The target is a DUF3806 domain-containing protein from Prauserella shujinwangii.

Target sequence: MSAGDMASAMRDRAGSFVAAQAAAGRSFTWEPAEVSRLDGVIEAFVRAEPDSAAEHDMVMSMGSYLGELLVAQAGGRWSYDQESSAATVLLPNGLVAYPHNKVAKRLHHGGDHSLFSYFWYATTRQLLPGSASRDCA

Starting minibinder sequence: MSKEELKKMLREFMKAFYKQIKKIFPDSDERRSFMKGFVRNFAEDYGNEFDEDEIMKLAEEFLDEIMEEDEEEYD

This is the structural model for those sequences.
């Protein structure tokens, strides 16, 4: 699958998240600041005791939305990891993000896997000593 | 990367990041909770080279030190 096809598919799935939230009375934009609201959405979702199909839909839709916010904030791009059969976001700071996996972890493992904390980490990773400077070699 | 290089990198990064989140989270309990979530991502990022649980223990020690220094400086 080409990078352009992946990006289009992820935008469409992210749109499904926005539409589902709108149907529930919650308006989401495409501004990166929306990321701070995602942990609350997961908390409400878990309280509703979703079945496995609903969990899968949330992982795919919210994960794609999270990835779109990473692209918007950090300038990364969608790609595909053949080995894990997973969509990724390649960030300029060298991080390969797996946003669907991060949503799944938040859903199943709770507060240590805050999506807001992850977004901050992912968009500030280039400030780690040696990570960005080692990349120029 | 050596373990000592990782420790130095983690400490320096946590100090810098803590200063930024003080502007966002005036409550120290909220800051601690946010920092723990943040360092979990660091531990996962470097968990292939180092033991993730060991990194988390180290990060919690550094966080305690950083928060104690902050209280003494009145910044």
């Amino acid at each position: 699958m080409s990078a352009g096809d992946m990006a289009s598919a992820m935008r469409d799935r992210a749109g499904s998240f926005v539409a589902a939230q709108a149907a529930a009375g919650r308006s989401f934009t495409w501004e990166p600041a929306e990321v701070s609201r995602l942990d609350g959405v997961i908390e409400a979702f878990v309280r509703a005791e979703p079945d496995s199909a609903a969990e899968h839909d949330m992982v795919m839709s919210m994960g794609s939305y999270l990835g779109e916010l990473l692209v918007a904030q950090a300038g990364g791009r969608w790609s595909y990891d053949q080995e894990s059969s997973a969509a990724t976001v390649l960030l300029p700071n060298g991080l390969v993000a797996y946003p669907h996996n991060k949503v799944a972890k938040r859903l199943h493992h709770g507060g240590d896997h805050s999506l807001f904390s992850y977004f901050w980490y992912a968009t500030t990773r280039q400030l780690l000593p040696g990570s960005a400077s080692r990349d120029c070699a | 990367m050596s373990k000592e290089e990782l420790k130095k990198m983690l400490r320096e990064f946590m100090k810098a990041f803590y200063k930024q989140i003080k502007k966002i989270f005036p409550d120290s309990d909220e800051r601690r909770s946010f920092m723990k979530g943040f360092v979990r991502n660091f531990a996962e990022d470097y968990g292939n080279e180092f033991d993730e649980d060991e990194i988390m223990k180290l990060a919690e020690e550094f966080l305690d030190e950083i928060m104690e220094e902050d209280e003494e400086e009145y910044d």

Every structure here is computed rather than measured, and every verdict on binding is a prediction drawn from a modeled interface.

## Positions 44 and 45

We begin with two binder swaps, Glu44→Ile and Asp45→Tyr, and the variant ranks far lower than the starting design, our reference. In that reference, both acids sit on the second helix. Glu44 forms salt bridges with the target's Lys102 and Lys105 and hydrogen-bonds to its His113, while Asp45 pairs with the target's Arg125 and hydrogen-bonds to its Tyr121.

The variant has no reliable pose to inspect. Removing negative charge opposite a positive patch is a plausible cause, though we cannot divide the blame between the swaps.

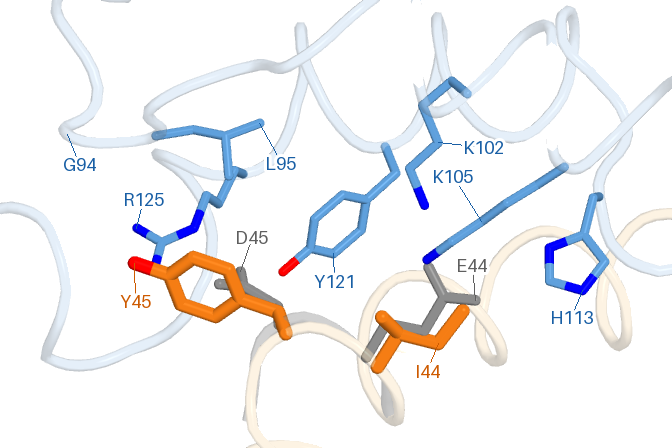
Glu44→Ile and Asp45→Tyr, laid onto the earlier pose near the target's Lys102, Lys105 and Arg125, with old side chains gray, new ones orange and target residues blue. These views use one predicted model apiece and draw its polar contacts as dashes; the text follows the consensus of the predictions, so the two can differ.

## Positions 41 and 44

Asn41→Leu with Glu44→Asp is predicted to diminish binding. The binder's Asn41 hydrogen-bonds to the target's Lys102 and rests against its Tyr118 and Tyr121. Leucine cannot make that bond, and aspartate keeps the charge at 44 but shortens its reach. Either could matter, and again the model settles on no trustworthy pose.

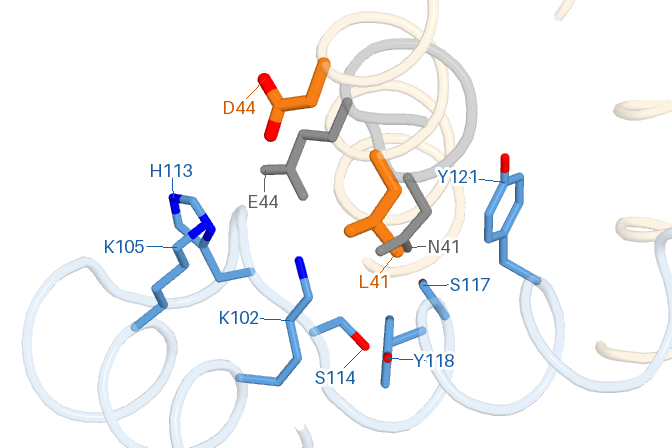
Asn41→Leu and Glu44→Asp, with the target's Lys102, Lys105, Tyr118 and Tyr121.

## Positions 20 and 37

Next come Gln20→Glu and Gly37→Ala, which together rank higher and give us a new reference. Position 20, on the first helix, has no consistent target contact before or after. On the second helix, Gly37 only grazes the target's Asp112 and Ser117, whereas alanine packs against Asp112. The added methyl group may fill a small gap and steady the helix, but neither swap is tested alone.

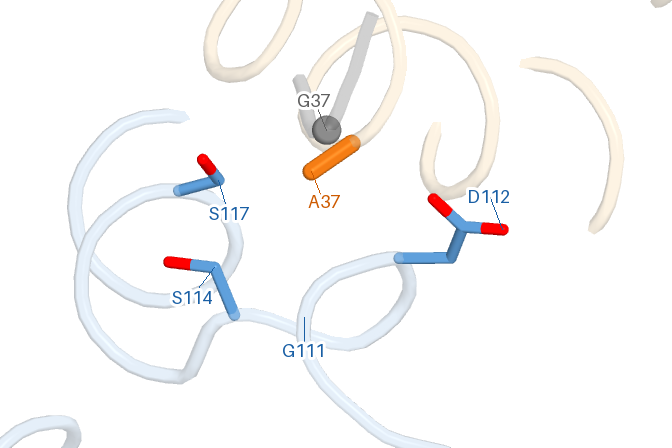
Gly37→Ala beside the target's Asp112, Ser114 and Ser117.

## Positions 41 and 46

With Asn41→His and Tyr46→Leu, the variant ranks lower. Histidine actually touches more of the target, hydrogen-bonding to Lys102 and the backbone of Ser114. But where the binder's Tyr46 lies against the target's Leu128, leucine merely brushes Ser131. The salt bridge from the binder's Asp45 to the target's Arg125 also disappears, so losses elsewhere may outweigh whatever histidine adds.

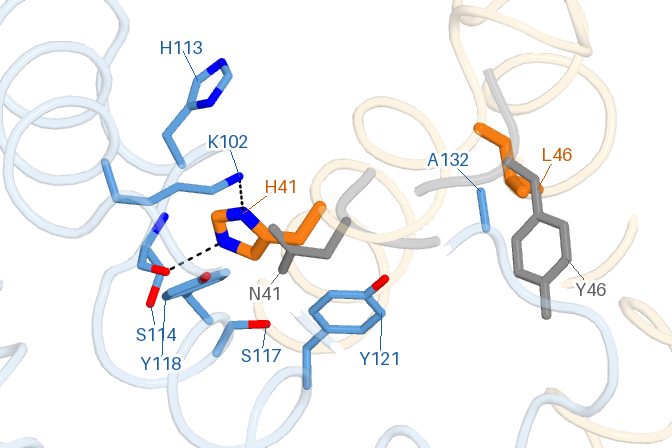
Asn41→His and Tyr46→Leu, with the target's Lys102, Ser114, Tyr121 and Ala132.

## Position 44

Now take Glu44→Asp by itself: it is predicted to diminish binding. The reference glutamate reaches the target's Lys102 and Lys105, while the aspartate variant cannot be placed with confidence. The charge is identical and the side chain just one methylene shorter, which suggests that length matters here.

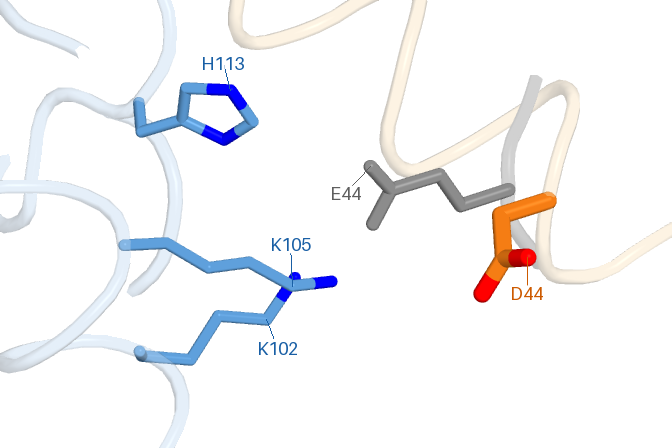
Glu44→Asp near the target's Lys102, Lys105 and His113.

## Positions 37, 44 and 46

Ala37→Asn, Glu44→Gln and Tyr46→Trp together rank lower. These swaps enlarge the residue touching the target's Asp112, neutralize the partner of its Lys102 and Lys105, and put a bigger ring where tyrosine meets its Leu128. With the pose uncertain, we cannot single out a cause.

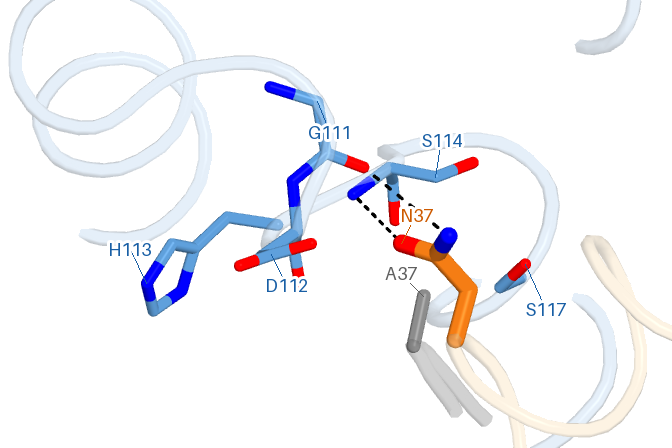
Ala37→Asn near the target's Asp112, His113 and Ser114.

## Position 38

Phe38→His, on the second helix, is predicted to diminish binding. Both rings lie against the target's Trp120 and Tyr121, so the contacts alone do not explain it. My inference is that this aromatic surface prefers a nonpolar partner, since histidine pays more to leave water.

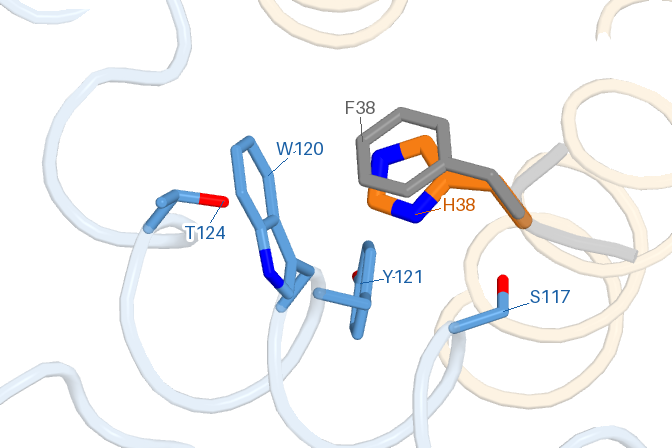
Phe38→His with the target's Trp120 and Tyr121.

## Position 41

The single swap Asn41→Glu is predicted to boost binding, and it joins the reference. Glutamate keeps the packing against the target's Tyr118 and Tyr121 and adds a salt bridge to its Lys102. It seems suited to both jobs, with methylenes for the rings and a charged tip for the lysine.

Other contacts shift too. The binder's Phe17 and Ile21 now meet the target's Phe116, while the binder's Glu44 lets go of the target's Lys105.

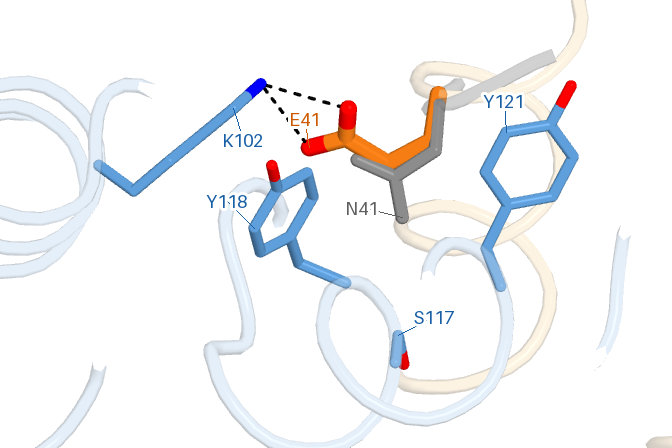
Asn41→Glu among the target's Lys102, Tyr118 and Tyr121.

## Position 34

Phe34→Trp ranks far lower. Near the start of the second helix, either residue packs against the target's Ser114 and Phe116 and makes a backbone hydrogen bond to its Ser117. What does vanish is the contact between the binder's loop residue Phe25 and the target's Phe116. The larger ring may crowd this corner, though the contacts hardly account for so large a drop.

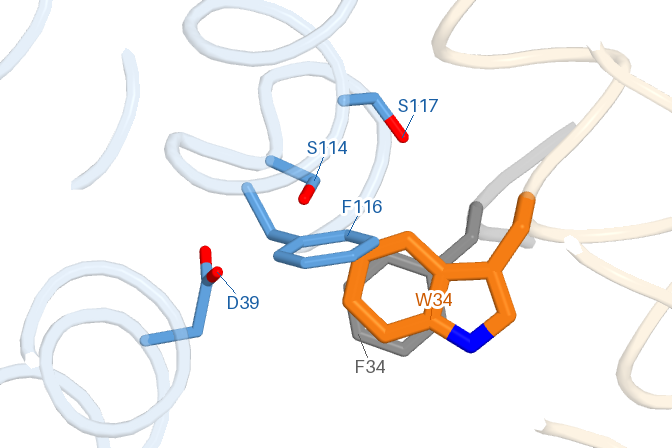
Phe34→Trp near the target's Asp39, Ser114, Phe116 and Ser117.

## Position 13

On the first helix, Phe13→Leu leaves predicted binding essentially unchanged. Phenylalanine touches the target's Leu128, and leucine keeps that contact while adding Thr124. An aromatic ring appears unnecessary here, but with no clear gain, the reference stays.

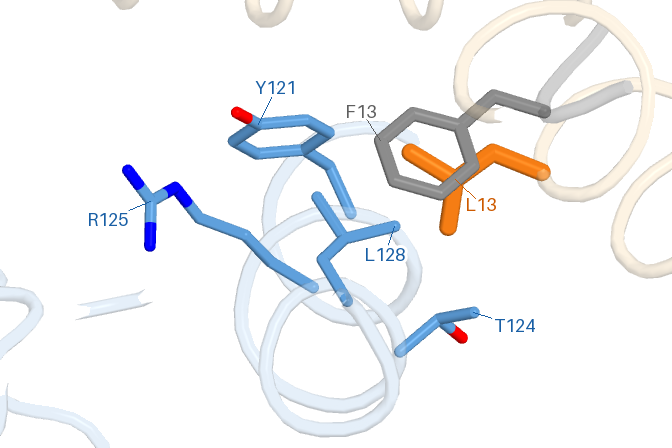
Phe13→Leu alongside the target's Thr124 and Leu128.

## Positions 41 and 42

Pair the reversal Glu41→Asn with Phe42→Trp, and the ranking falls far lower. The salt bridge to the target's Lys102 becomes a hydrogen bond. Tryptophan extends beyond the target's Tyr121 to Leu128 and Pro129, yet the binder's Phe17 and Ile21 lose the target's Phe116. Giving up glutamate probably explains part of the drop, and tryptophan's own effect remains unknown.

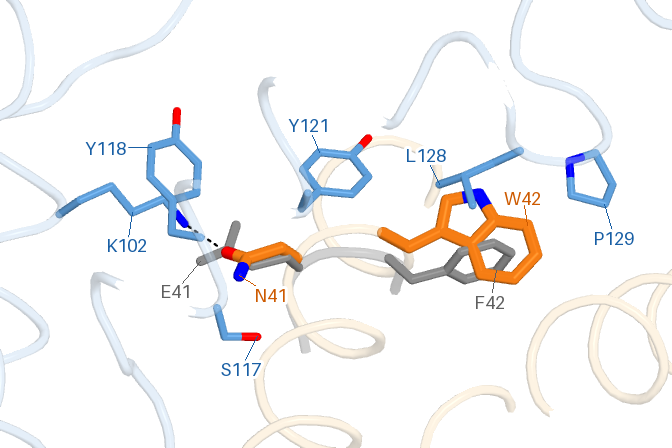
Glu41→Asn and Phe42→Trp, with the target's Lys102, Tyr121, Leu128 and Pro129.

## Position 36

Lys36→Glu ranks about level with the reference and is not kept. This second-helix lysine only skims the target's Asp112, and glutamate brings a like charge close to it. You might expect repulsion to cost something, but perhaps water screens the charges at this edge of the interface.

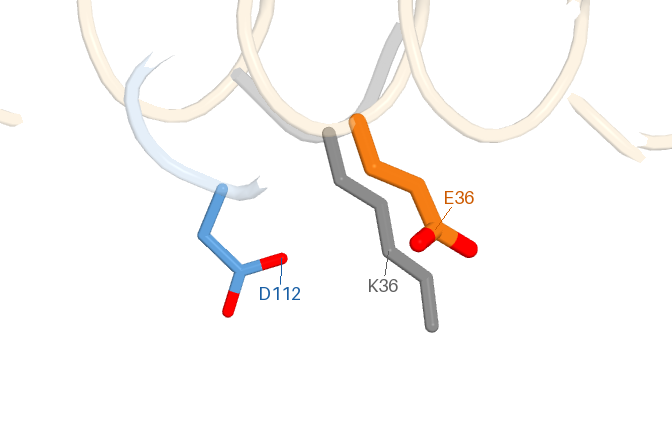
Lys36→Glu near the target's Asp112.

## Positions 13 and 45

Phe13→Leu returns alongside Asp45→Glu, and the pair is predicted to boost binding. Both are carried forward. Leu13 packs against the target's Thr124, Arg125 and Leu128. Glu45 preserves aspartate's hydrogen bond to the target's Tyr121 and salt bridge to Arg125, and reaches Ala132 as well. The binder's Tyr46 gains a hydrogen bond to that same arginine, although its Ala37 leaves the target's Asp112.

Because leucine alone made little difference, the longer acid is the likelier contributor, by itself or in cooperation with leucine.

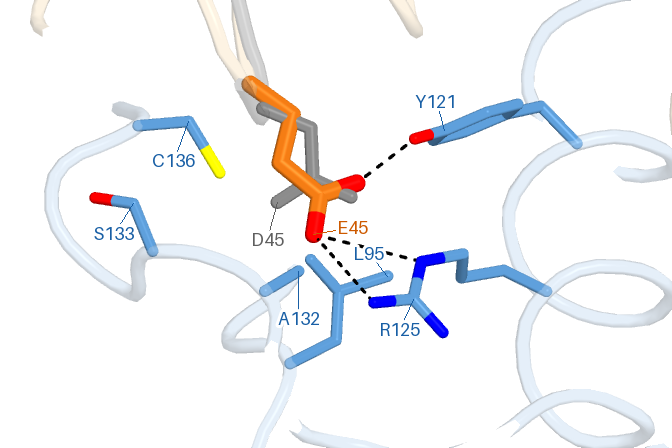
Asp45→Glu with the target's Tyr121, Arg125 and Ala132.

## Position 24

Ile24→Tyr ranks higher and becomes the reference. At the end of the first helix, isoleucine touches only the target's Phe116. Tyrosine keeps that contact and extends to the target's Ala33 and Ser36. A broad ring with a polar tip plausibly suits this partly polar surface. Meanwhile, the binder's Ala16 gains the target's Thr124, and its Ile21 loses the target's Phe116.

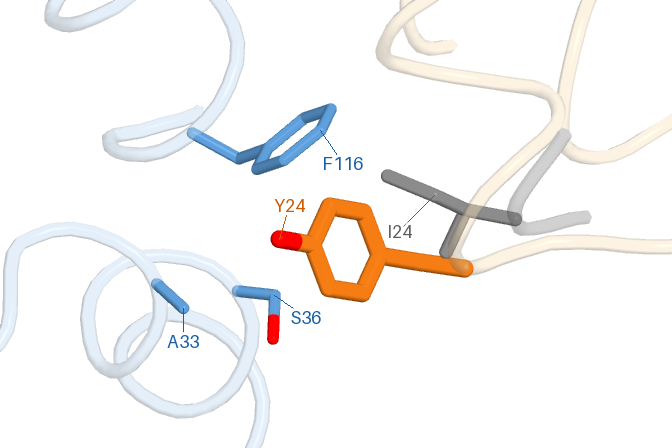
Ile24→Tyr with the target's Ala33, Ser36 and Phe116.

## Positions 16, 26 and 34

Together, Ala16→Leu, Pro26→Ser and Phe34→Leu are predicted to boost binding, so all three stay. Leu16 offers a larger side chain to the target's Thr124, which alanine already touches. Loop position 26 has no lasting target contact either way. Leu34 gives up the target's Ser114 but retains Phe116 and the backbone hydrogen bond to Ser117.

Farther along, the binder's Glu44 and Glu45 gain hydrogen bonds to the target's Arg134 and Ser133, respectively, both involving backbone atoms. The binder may be seated better overall, but no single swap earns the credit.

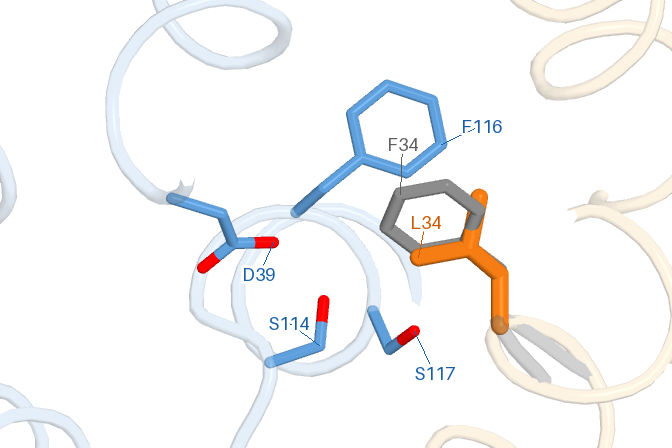
Phe34→Leu near the target's Ser114, Phe116 and Ser117.

## Position 34 again

Trimming further with Leu34→Val gives a variant that ranks lower. Valine keeps the contacts with the target's Phe116 and Ser117. However, the binder's Phe25 loses the target's Ser36, and those new hydrogen bonds to Ser133 and Arg134 disappear. Valine is shorter and less comfortable in a helix. Taken with tryptophan's result, this suggests a site that prefers intermediate bulk.

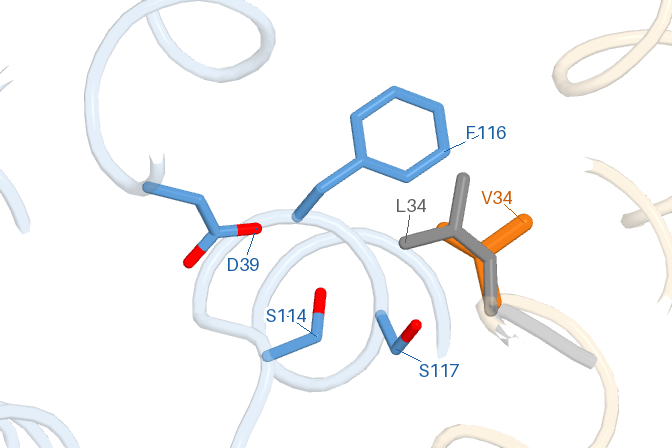
Leu34→Val near the target's Ser114, Phe116 and Ser117.

## Positions 9 and 43

For Met9→Leu with Ala43→Ile, predicted binding barely moves, and the reference stands. Either residue at 9 rests on the target's Leu128, and neither at 43 engages the target consistently. The binder's Leu16 picks up that leucine too, while its Glu45 and Tyr46 lose contacts around the target's Ala132 and Ser133. These changes may simply offset each other.

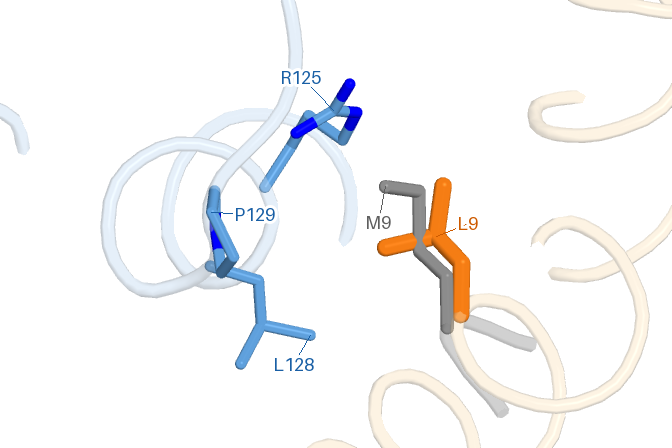
Met9→Leu beside the target's Arg125, Leu128 and Pro129.

## Positions 7 and 72

Lys7→Arg and Glu72→Lys leave the ranking about where it is, and neither is adopted. These positions, on the first and third helices, make no sustained target contact before or after, which may be why even a charge reversal passes unnoticed.

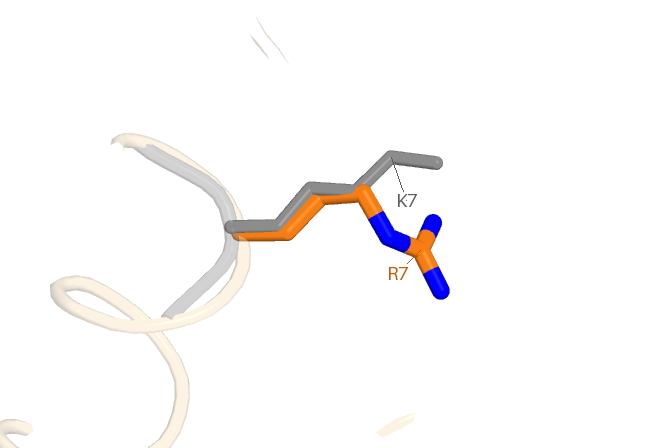
Lys7→Arg, with no target residue close enough to be drawn.

## What this target wants

The best design carries Phe13→Leu, Ala16→Leu, Gln20→Glu, Ile24→Tyr, Pro26→Ser, Phe34→Leu, Gly37→Ala, Asn41→Glu and Asp45→Glu. It ranks far higher than the start, with a confidently predicted interface.

Final sequence: MSKEELKKMLRELMKLFYKEIKKYFSDSDERRSLMKAFVREFAEEYGNEFDEDEIMKLAEEFLDEIMEEDEEEYD

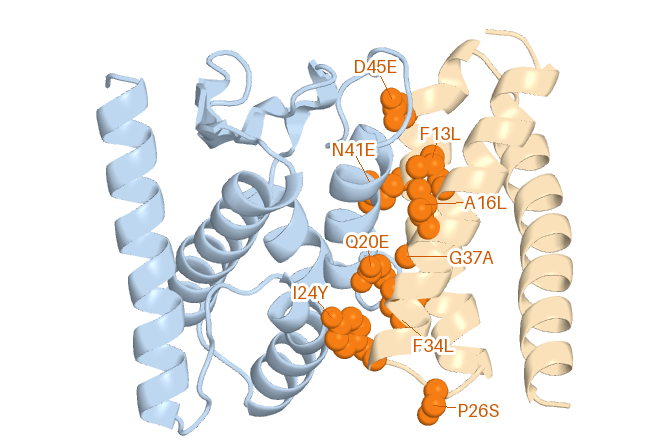
The whole final complex, with the target pale blue, the binder pale orange and side chains that differ from the start as orange spheres.

The predictions favor a nonpolar center on the binder. Phe17, Phe38 and Phe42 cover the target's Phe116, Trp120 and Tyr121, while Met9, Leu13 and Leu16 line the stretch from its Thr124 to Leu128. At one end, the models prefer tyrosine at binder position 24, reaching the target's Ala33 and Ser36, and a moderately sized hydrophobic residue such as leucine at 34.

Beside that center, they favor long acidic side chains: the binder's Glu41 for the target's Lys102, and its Glu45 for the target's Tyr121 and Arg125. Glutamate is also preferred at 44, although in the final model it bonds to the target's Arg134 rather than the lysines. The binder's Arg40 and Tyr46 add polar links to the target's Asp112 and Arg125, respectively.

The predictions argue against tryptophan or valine at 34, histidine at 38 and aspartate at 44. Every variant that replaces an acid at 41, 44 or 45 with a neutral residue also ranks lower, though always in company with other swaps. Above all, the models favor matching each side chain's size and charge to its site, since extra contacts alone do not ensure a higher rank.